User: A phenylalanine next to a proline in a surface loop marks this site on a MaoC family dehydratase. What makes a nanobody suit it?

The target: MAVRVVDGVQGLRELVGETIGPSDPIEITQQRIDAYADVCGDYQWIHTDPERAADQSPFGKTIAHGNLTLSLVEGIRLTLLEQRGVKMGINYGFEKIRYPAPVPVDSKLIGTVEIASVEDLGGGWWHVVSRFDLRVEGAEKPSCVAESVTRLLADE

The starting nanobody: QVQLQESGGGLVQAGGSLRLSCAASGRTDSIYVIGWFRQAPGTEREFVAAIVWDTGATYYADSVKGRFTISIDKAKNTVYLQMNSLKPEDTAVYYCAALAWTDEGEFETYWGQGTQVTVSS

Modelled complex:
């Protein structure tokens, strides 16, 4: 997968409205889900108990935490975009997060990113909203839709 | 709590169709996912299809893809399983199952009583 090089904040503004991707598939293994459970402390059976899930889950298998899926957006960004010409970037938060569909274990997730807006805050600072769409390969509905907000200090 | 009542089972010849219904009541606002399992005598219960309550995302077992369609009427709190091109191997008791949050914040699965589907050759 070729990384899109973005030259400065001006390069980022030129991408507004363009969808970048899709990413290479990311396999959501039980090992990954279990590792995320260790990180976040959520060990509910629907995520971490494959035998119970086979018997009692409406999917017949475990599912990933919604927040695990969300956590992949920065990794996906790094595989799709290389931002240059910035002194500093701050993860400011999210405007919107939704989890329309769960991710069953052993699914492959595909991600895209769209730069939704780039706003001049003055003093070299910029407010950037990036829209992520993560979905199981071949699915018509996303598993996660997220509007990530970063604040960048331009190099000029 | 969530209560589930299936209906629509019966006897049908191979190649025929049936539509199963699952009416949900009680704390239906706590339902995350609802769907269908089936069990033939002497076998383990097997997943058939599921639908996300709020978004309508659907999932199917490979054995029923293209023949079965799951849908939801949220106004009636009812989930349907349209079963087309039925085969004798579809013969089973069909159970509605809902994954929902309890008052304690844990996921639990609630089951219906089951409805018999018999497909004759």
């Amino acid at each position: 997968m070729a990384v899109r090089v973005v030259d400065g904040v001006q390069g980022l503004r030129e991408l507004v409205g363009e969808t970048i991707g899709p990413s290479d598939p990311i396999e959501i293994t039980q090992q990954r889900i279990d590792a995320y459970a260790d990180v976040c402390g959520d060990y509910q059976w629907i995520h971490t108990d494959p035998e119970r899930a086979a018997d009692q889950s409406p999917f017949g298998k475990t599912i990933a935490h919604g927040n695990l899926t969300l956590s992949l957006v920065e990794g996906i960004r790094l595989t799709l975009l290389e931002q240059r010409g910035v002194k500093m970037g701050i993860n400011y938060g999210f405007e919107k997060i939704r989890y329309p569909a769960p991710v069953p274990v052993d699914s492959k997730l595909i991600g895209t990113v769209e730069i939704a807006s780039v706003e001049d805050l003055g003093g070299g600072w910029w407010h950037v909203v990036s829209r992520f769409d993560l979905r199981v390969e071949g699915a018509e509905k996303p598993s996660c839709v997220a509007e990530s907000v970063t604040r960048l200090l331009a190099d000029e | 709590q969530v209560q589930l009542q299936e209906s629509g089972g019966g006897l049908v010849q191979a190649g025929g169709s049936l539509r199963l219904s699952c009416a949900a009541s009680g704390r239906t606002d706590s339902i995350y996912v609802i769907g269908w399992f089936r069990q033939a005598p002497g076998t383990e219960r097997e997943f058939v299809a599921a639908i996300v309550w709020d978004t309508g995302a659907t999932y199917y077992a490979d054995s029923v893809k293209g023949r079965f369609t799951i849908s939801i009427d949220k106004a009636k709190n009812t989930v349907y399983l349209q079963m087309n091109s039925l085969k004798p191997e579809d013969t089973a008791v069909y159970y509605c199952a809902a994954l929902a949050w309890t008052d304690e914040g844990e996921f639990e699965t609630y089951w219906g009583q089951g409805t018999q589907v018999t497909v004759s050759s």

Reply: Comparing designs offers clues, though every structure and binding effect here is inferred by computation, not observed. Numbering is sequential along each chain, not by an antibody scheme. Replaced residues belong to the binder, and the residues they touch to the target. Each design builds on the reference, the best one so far.

User: In CDR1, Y32 grazes target I63 and P102, while L99 in CDR3 rests on W45, I46 and P58. What does Y32L+L99I do?

Reply: Predicted affinity falls, and no reliable binding arrangement emerges. Isoleucine branches nearer the backbone and may fit that hydrophobic patch less well, but either replacement could be responsible.

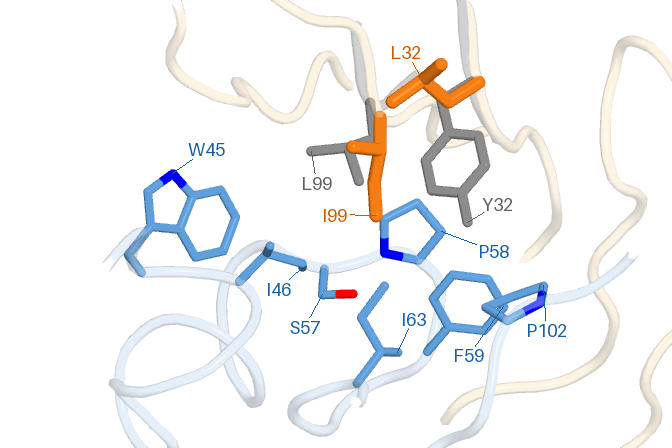
Y32L+L99I near target W45, I46, P58 and P102, with old side chains gray, new ones orange and target residues blue. Throughout, dashed lines are the polar contacts of just the one model drawn; the description keeps to bonds found in a majority of the models.

User: And I34V+Y59F+F107W? I34 has no stable contact. Y59 in CDR2 lies against target F59, P102 and P104, hydrogen-bonding to P102's backbone. F107 in CDR3 touches I46 and bonds through its backbone to W45.

Reply: This is a better predicted binder and becomes the reference. V34 brushes P58, and binder F59 keeps the nonpolar contacts without the hydrogen bond. W107 retains the old contacts, also covers Q44 and W45, and hydrogen-bonds to Q44. Its broad indole, with an NH donor, plausibly helps, though its contribution isn't isolated.

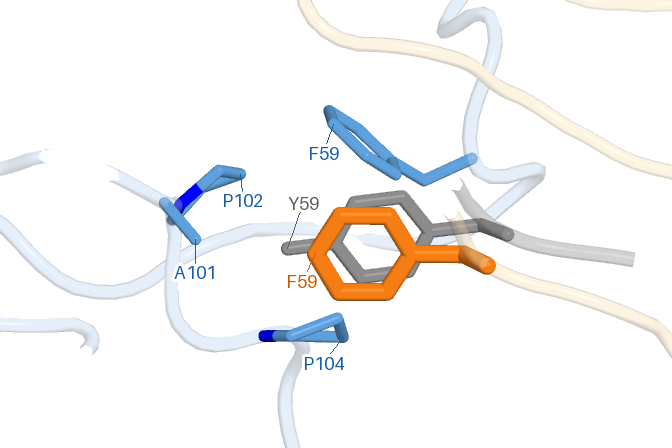
Y59F beside target F59, P102 and P104.

User: V33 sits against target P58 and F59, with Y32 skimming I63 and P102. How does Y32W+V33Y fare?

Reply: Predicted affinity falls. W32 meets I46 and I63, and Y33 adds I63 and P102 to valine's contacts, while binder W111 loses touch with Q56. The larger rings may crowd the interface despite touching more of it.

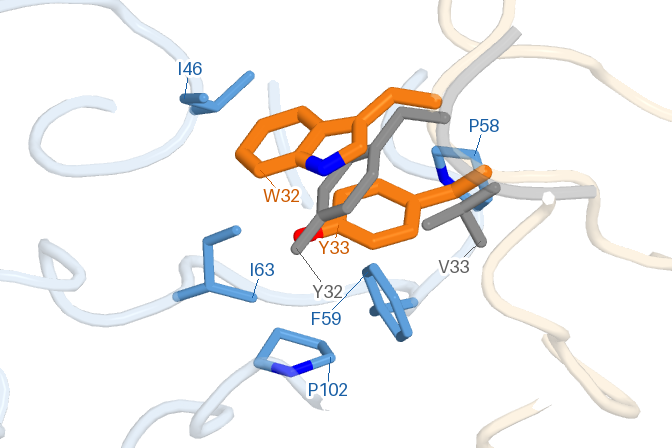
Y32W+V33Y with target I46, P58, F59, I63 and P102.

User: What about G35W+A57E+A98L? G35 and A98 just reach P58, and A57 lies against A101 and K141.

Reply: Predicted affinity falls sharply, with no dependable model of the complex. Glutamate might pair with K141, but the added bulk at 35 and 98 may leave P58 no room.

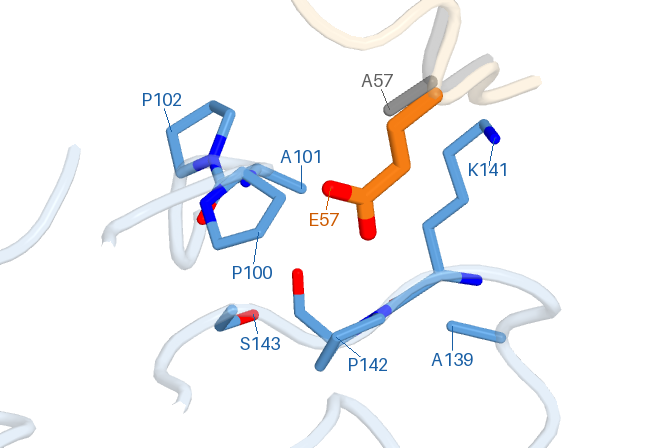
A57E laid onto the reference pose, near target A101 and K141.

User: A97 grazes P58, and T109 touches Q56 and hydrogen-bonds to its backbone. What follows from A97T+T109D?

Reply: It is a much poorer predicted binder, with no settled placement. Aspartate lacks threonine's hydroxyl donor, a possible cause, although crowding at 97 could also matter.

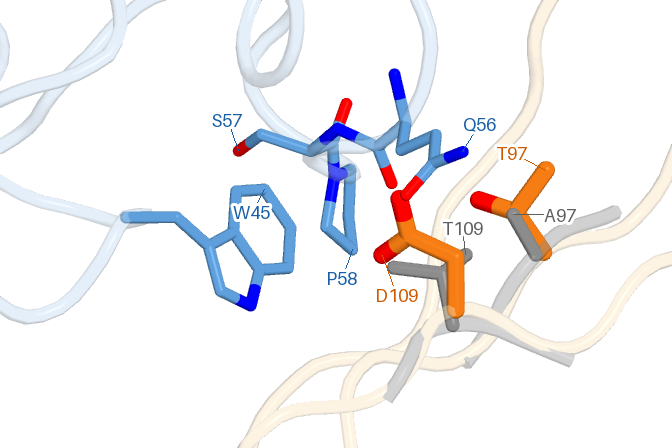
A97T+T109D laid onto the reference pose, near target Q56 and P58.

User: Consider T55P+G56A+L99E. T55 touches P100 and bonds to its backbone, G56 skims K141, and L99 covers W45, I46 and P58.

Reply: Predicted affinity falls steeply, and the binding geometry is uncertain. Proline cannot donate a hydrogen bond, and glutamate brings charge to a hydrophobic patch. Either could be costly.

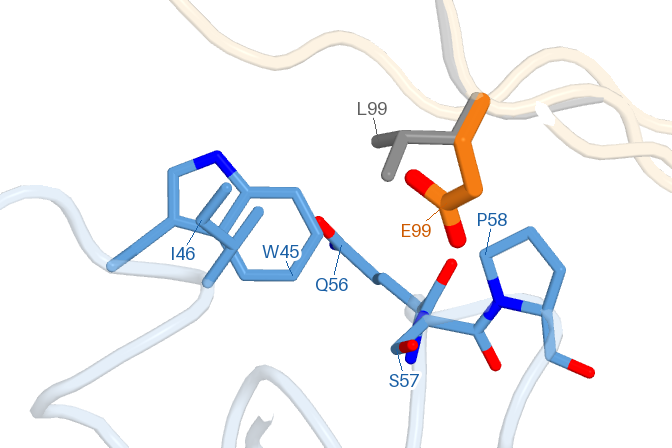
L99E laid onto the reference pose, near target W45, I46 and P58.

User: What does L99Y alone do at that W45, I46 and P58 patch?

Reply: It makes a poorer predicted binder. Tyrosine reaches the same residues and binder T55 gains a backbone bond to K141, but binder W107 loses its hold on W45 and I46. The larger ring seems to displace its neighbor.

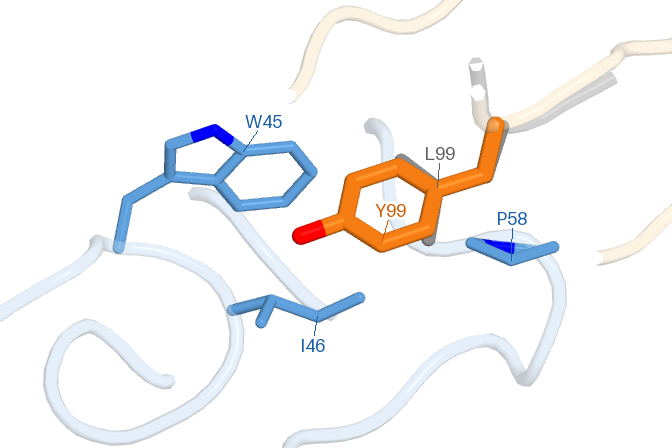
L99Y against target W45, I46 and P58.

User: Binder F59 rests on target F59, P102 and P104, and A98 brushes P58. How about F59L+A98Q?

Reply: Predicted affinity falls a long way, leaving no trustworthy pose. Leucine gives up a flat ring that suits prolines, and glutamine may be too large at 98. The effects can't be separated.

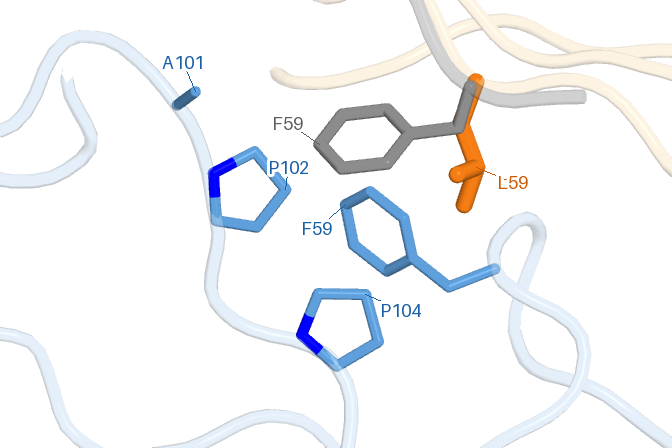
F59L near target F59, P102 and P104.

User: And V34I+G35K+G56D? V34 and G35 lightly touch P58, as G56 does K141.

Reply: The design is a far poorer predicted binder, without a clear placement. I34 was present at the start, so suspicion falls more on the new charges, especially a long lysine beside nonpolar P58.

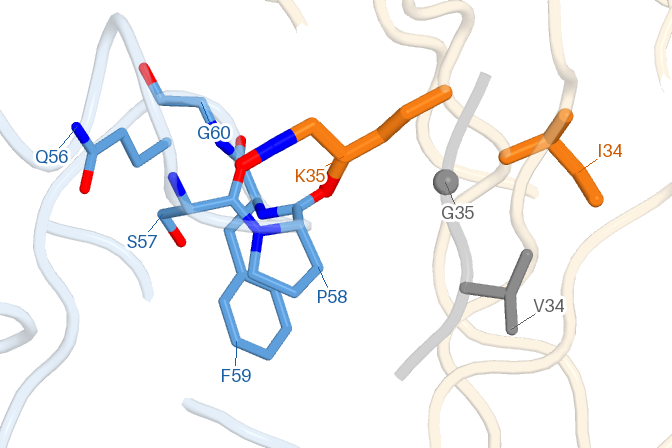
V34I+G35K near target S57, P58 and F59.

User: V52 grazes P100 and P102, while binder F59 meets target F59, P102 and P104. What happens with V52I+F59Y?

Reply: Predicted affinity falls. I52 contacts target F59 and P102, Y59 regains its bond to P102's backbone, and binder T55 bonds to K141, while binder W111 leaves Q56. These contacts don't readily explain the decline.

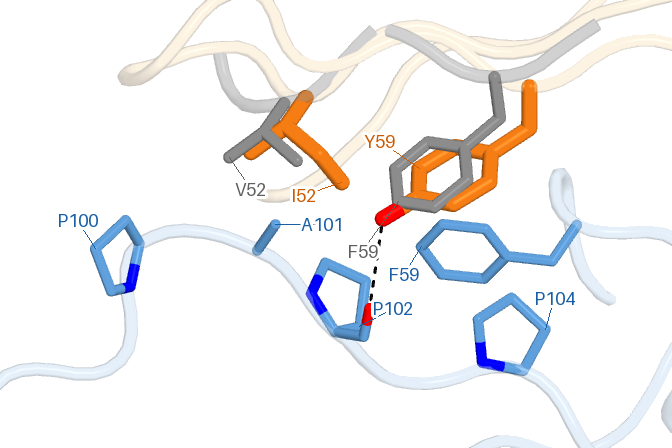
V52I+F59Y beside target F59, P100, P102 and P104.

User: V33 touches target P58 and F59, A50 touches target F59, and W107 spans Q44, W45 and I46. What of V33L+A50R+W107T?

Reply: There is a large fall in predicted affinity, and no convincing complex. Threonine cannot cover what the indole did, and both other replacements may crowd the target's phenylalanine.

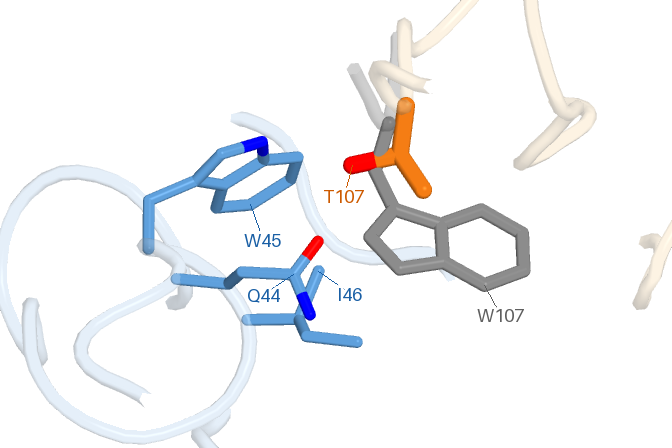
W107T laid onto the reference pose, near target Q44, W45 and I46.

User: T109 touches Q56 and bonds to its backbone. What does T109S change?

Reply: Predicted affinity stays about level, and the reference stands. Serine keeps both interactions, suggesting that the hydroxyl matters more than the methyl.

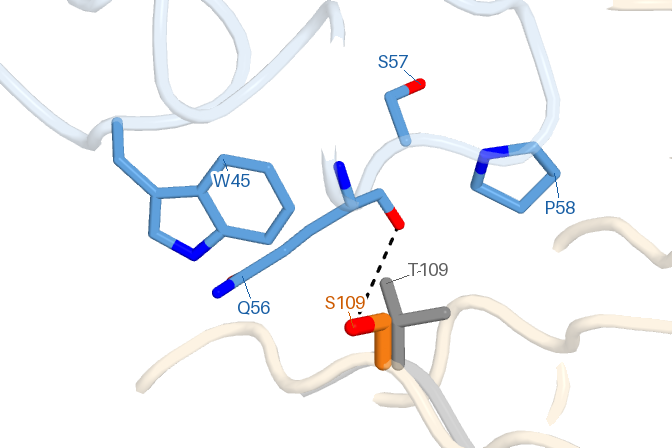
T109S beside target Q56.

User: How does T55W+G56D+W107Y do? T55 bonds to P100's backbone, G56 skims K141, and W107 lies along Q44, W45 and I46.

Reply: It is a much poorer predicted binder whose position is unresolved. Losing the hydroxyl at 55, adding charge at 56 or giving up the indole could each contribute.

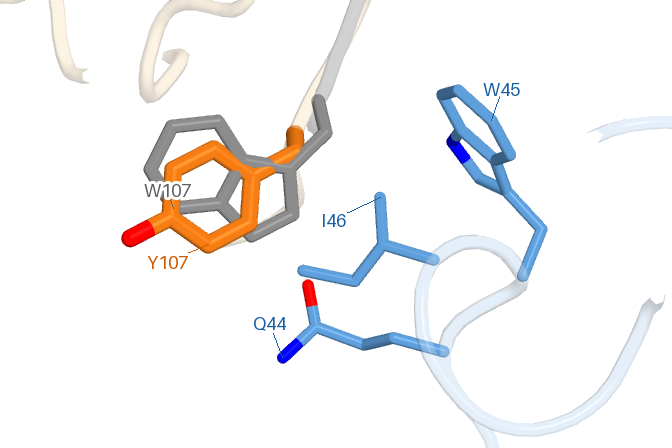
W107Y near target Q44, W45 and I46.

User: And L99K, where leucine meets W45, I46 and P58?

Reply: Predicted affinity falls heavily, and no pose is credible. This replacement stands alone, and the likely cost is burying a charge against nonpolar side chains.

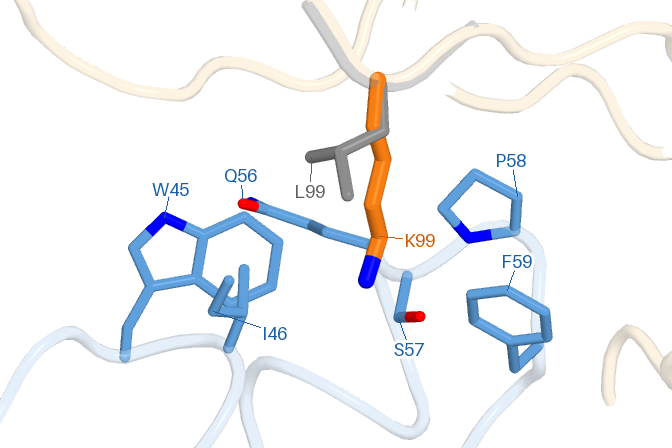
L99K laid onto the reference pose, near target W45, I46 and P58.

User: V33 lies on target P58 and F59, and L99 on W45, I46 and P58. What comes of V33W+L99W?

Reply: A far poorer predicted binder results, with no well-defined complex. Tryptophan is hydrophobic, but such large rings probably cannot both fit around P58.

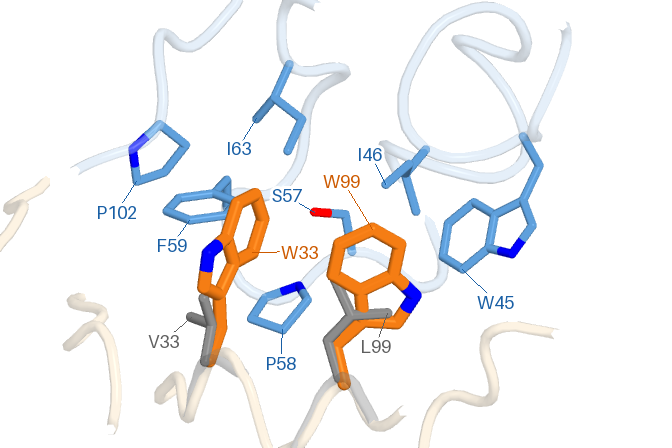
V33W+L99W laid onto the reference pose, near target W45, I46, P58 and F59.

User: G56 only brushes K141, and W101 in CDR3 leans on Q44. What about G56A+W101K?

Reply: Predicted affinity rises, making this the reference. A56 still grazes K141, and K101 has no lasting target contact. The contacts don't explain the gain, and neither replacement can be credited alone.

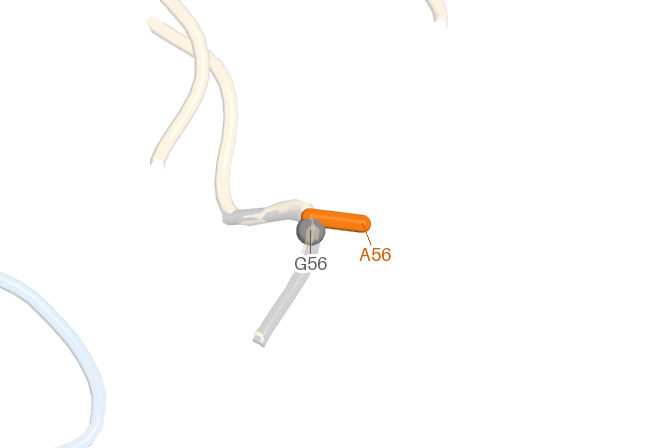
G56A, with no target residue close enough to be drawn.

User: V33 rests against target P58 and F59. What does V33A do?

Reply: It gives a better predicted binder and is carried forward. A33 keeps target F59 but releases P58, and binder W111 leaves Q56. Binder Y32 and V52 now settle against target F59. The smaller side chain may let its neighbors close in, consistent with the poorer predictions for every design that enlarged this position.

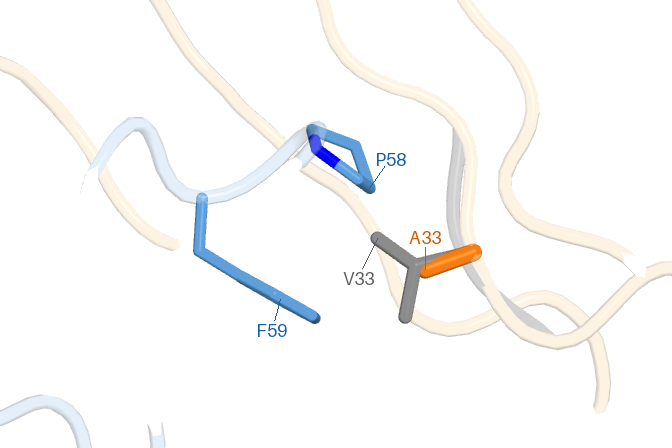
V33A beside target P58 and F59.

User: Which design is best overall?

Reply: That one, carrying V33A+I34V+G56A+Y59F+W101K+F107W. It is a far better predicted binder than the start, with a confidently modelled interface.

Its sequence: QVQLQESGGGLVQAGGSLRLSCAASGRTDSIYAVGWFRQAPGTEREFVAAIVWDTAATFYADSVKGRFTISIDKAKNTVYLQMNSLKPEDTAVYYCAALAKTDEGEWETYWGQGTQVTVSS

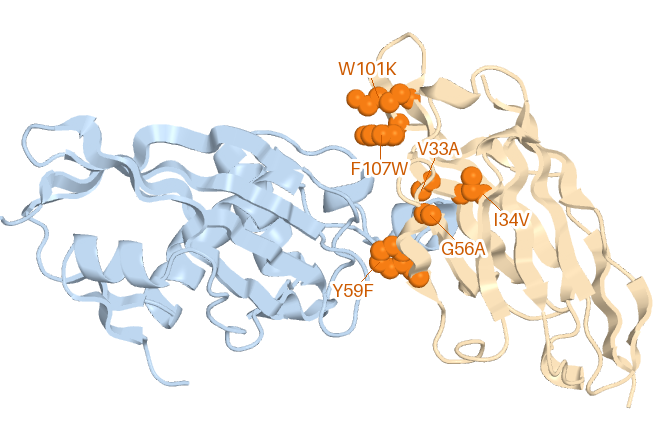
The whole final complex, target pale blue and binder pale orange, with side chains that differ from the start as orange spheres.

User: So what does this target want from a binder?

Reply: The predictions favor a close, nonpolar fit around target P58 and F59. Binder Y32, A33, F37, F47, A50, V52 and F59 surround that loop, with a small side chain preferred at 33 and the ring at 59 extending to target P102 and P104. Leucine is favored at binder 99, against target W45, I46 and P58. Tryptophan at 107 appears to suit target Q44, W45 and I46, though it was never changed alone.

Polar contacts line the edges: threonine or serine at binder 109 for the backbone of target Q56, binder T55 for that of target P100, and the untested framework residue R45 in a salt bridge with target D55.

The predictions argue against charge or large rings at binder 99 and, less certainly because those replacements came in groups, against bulk at 33, 35, 50, 97 and 98. They favor leaving room for the target's loop over simply adding contacts.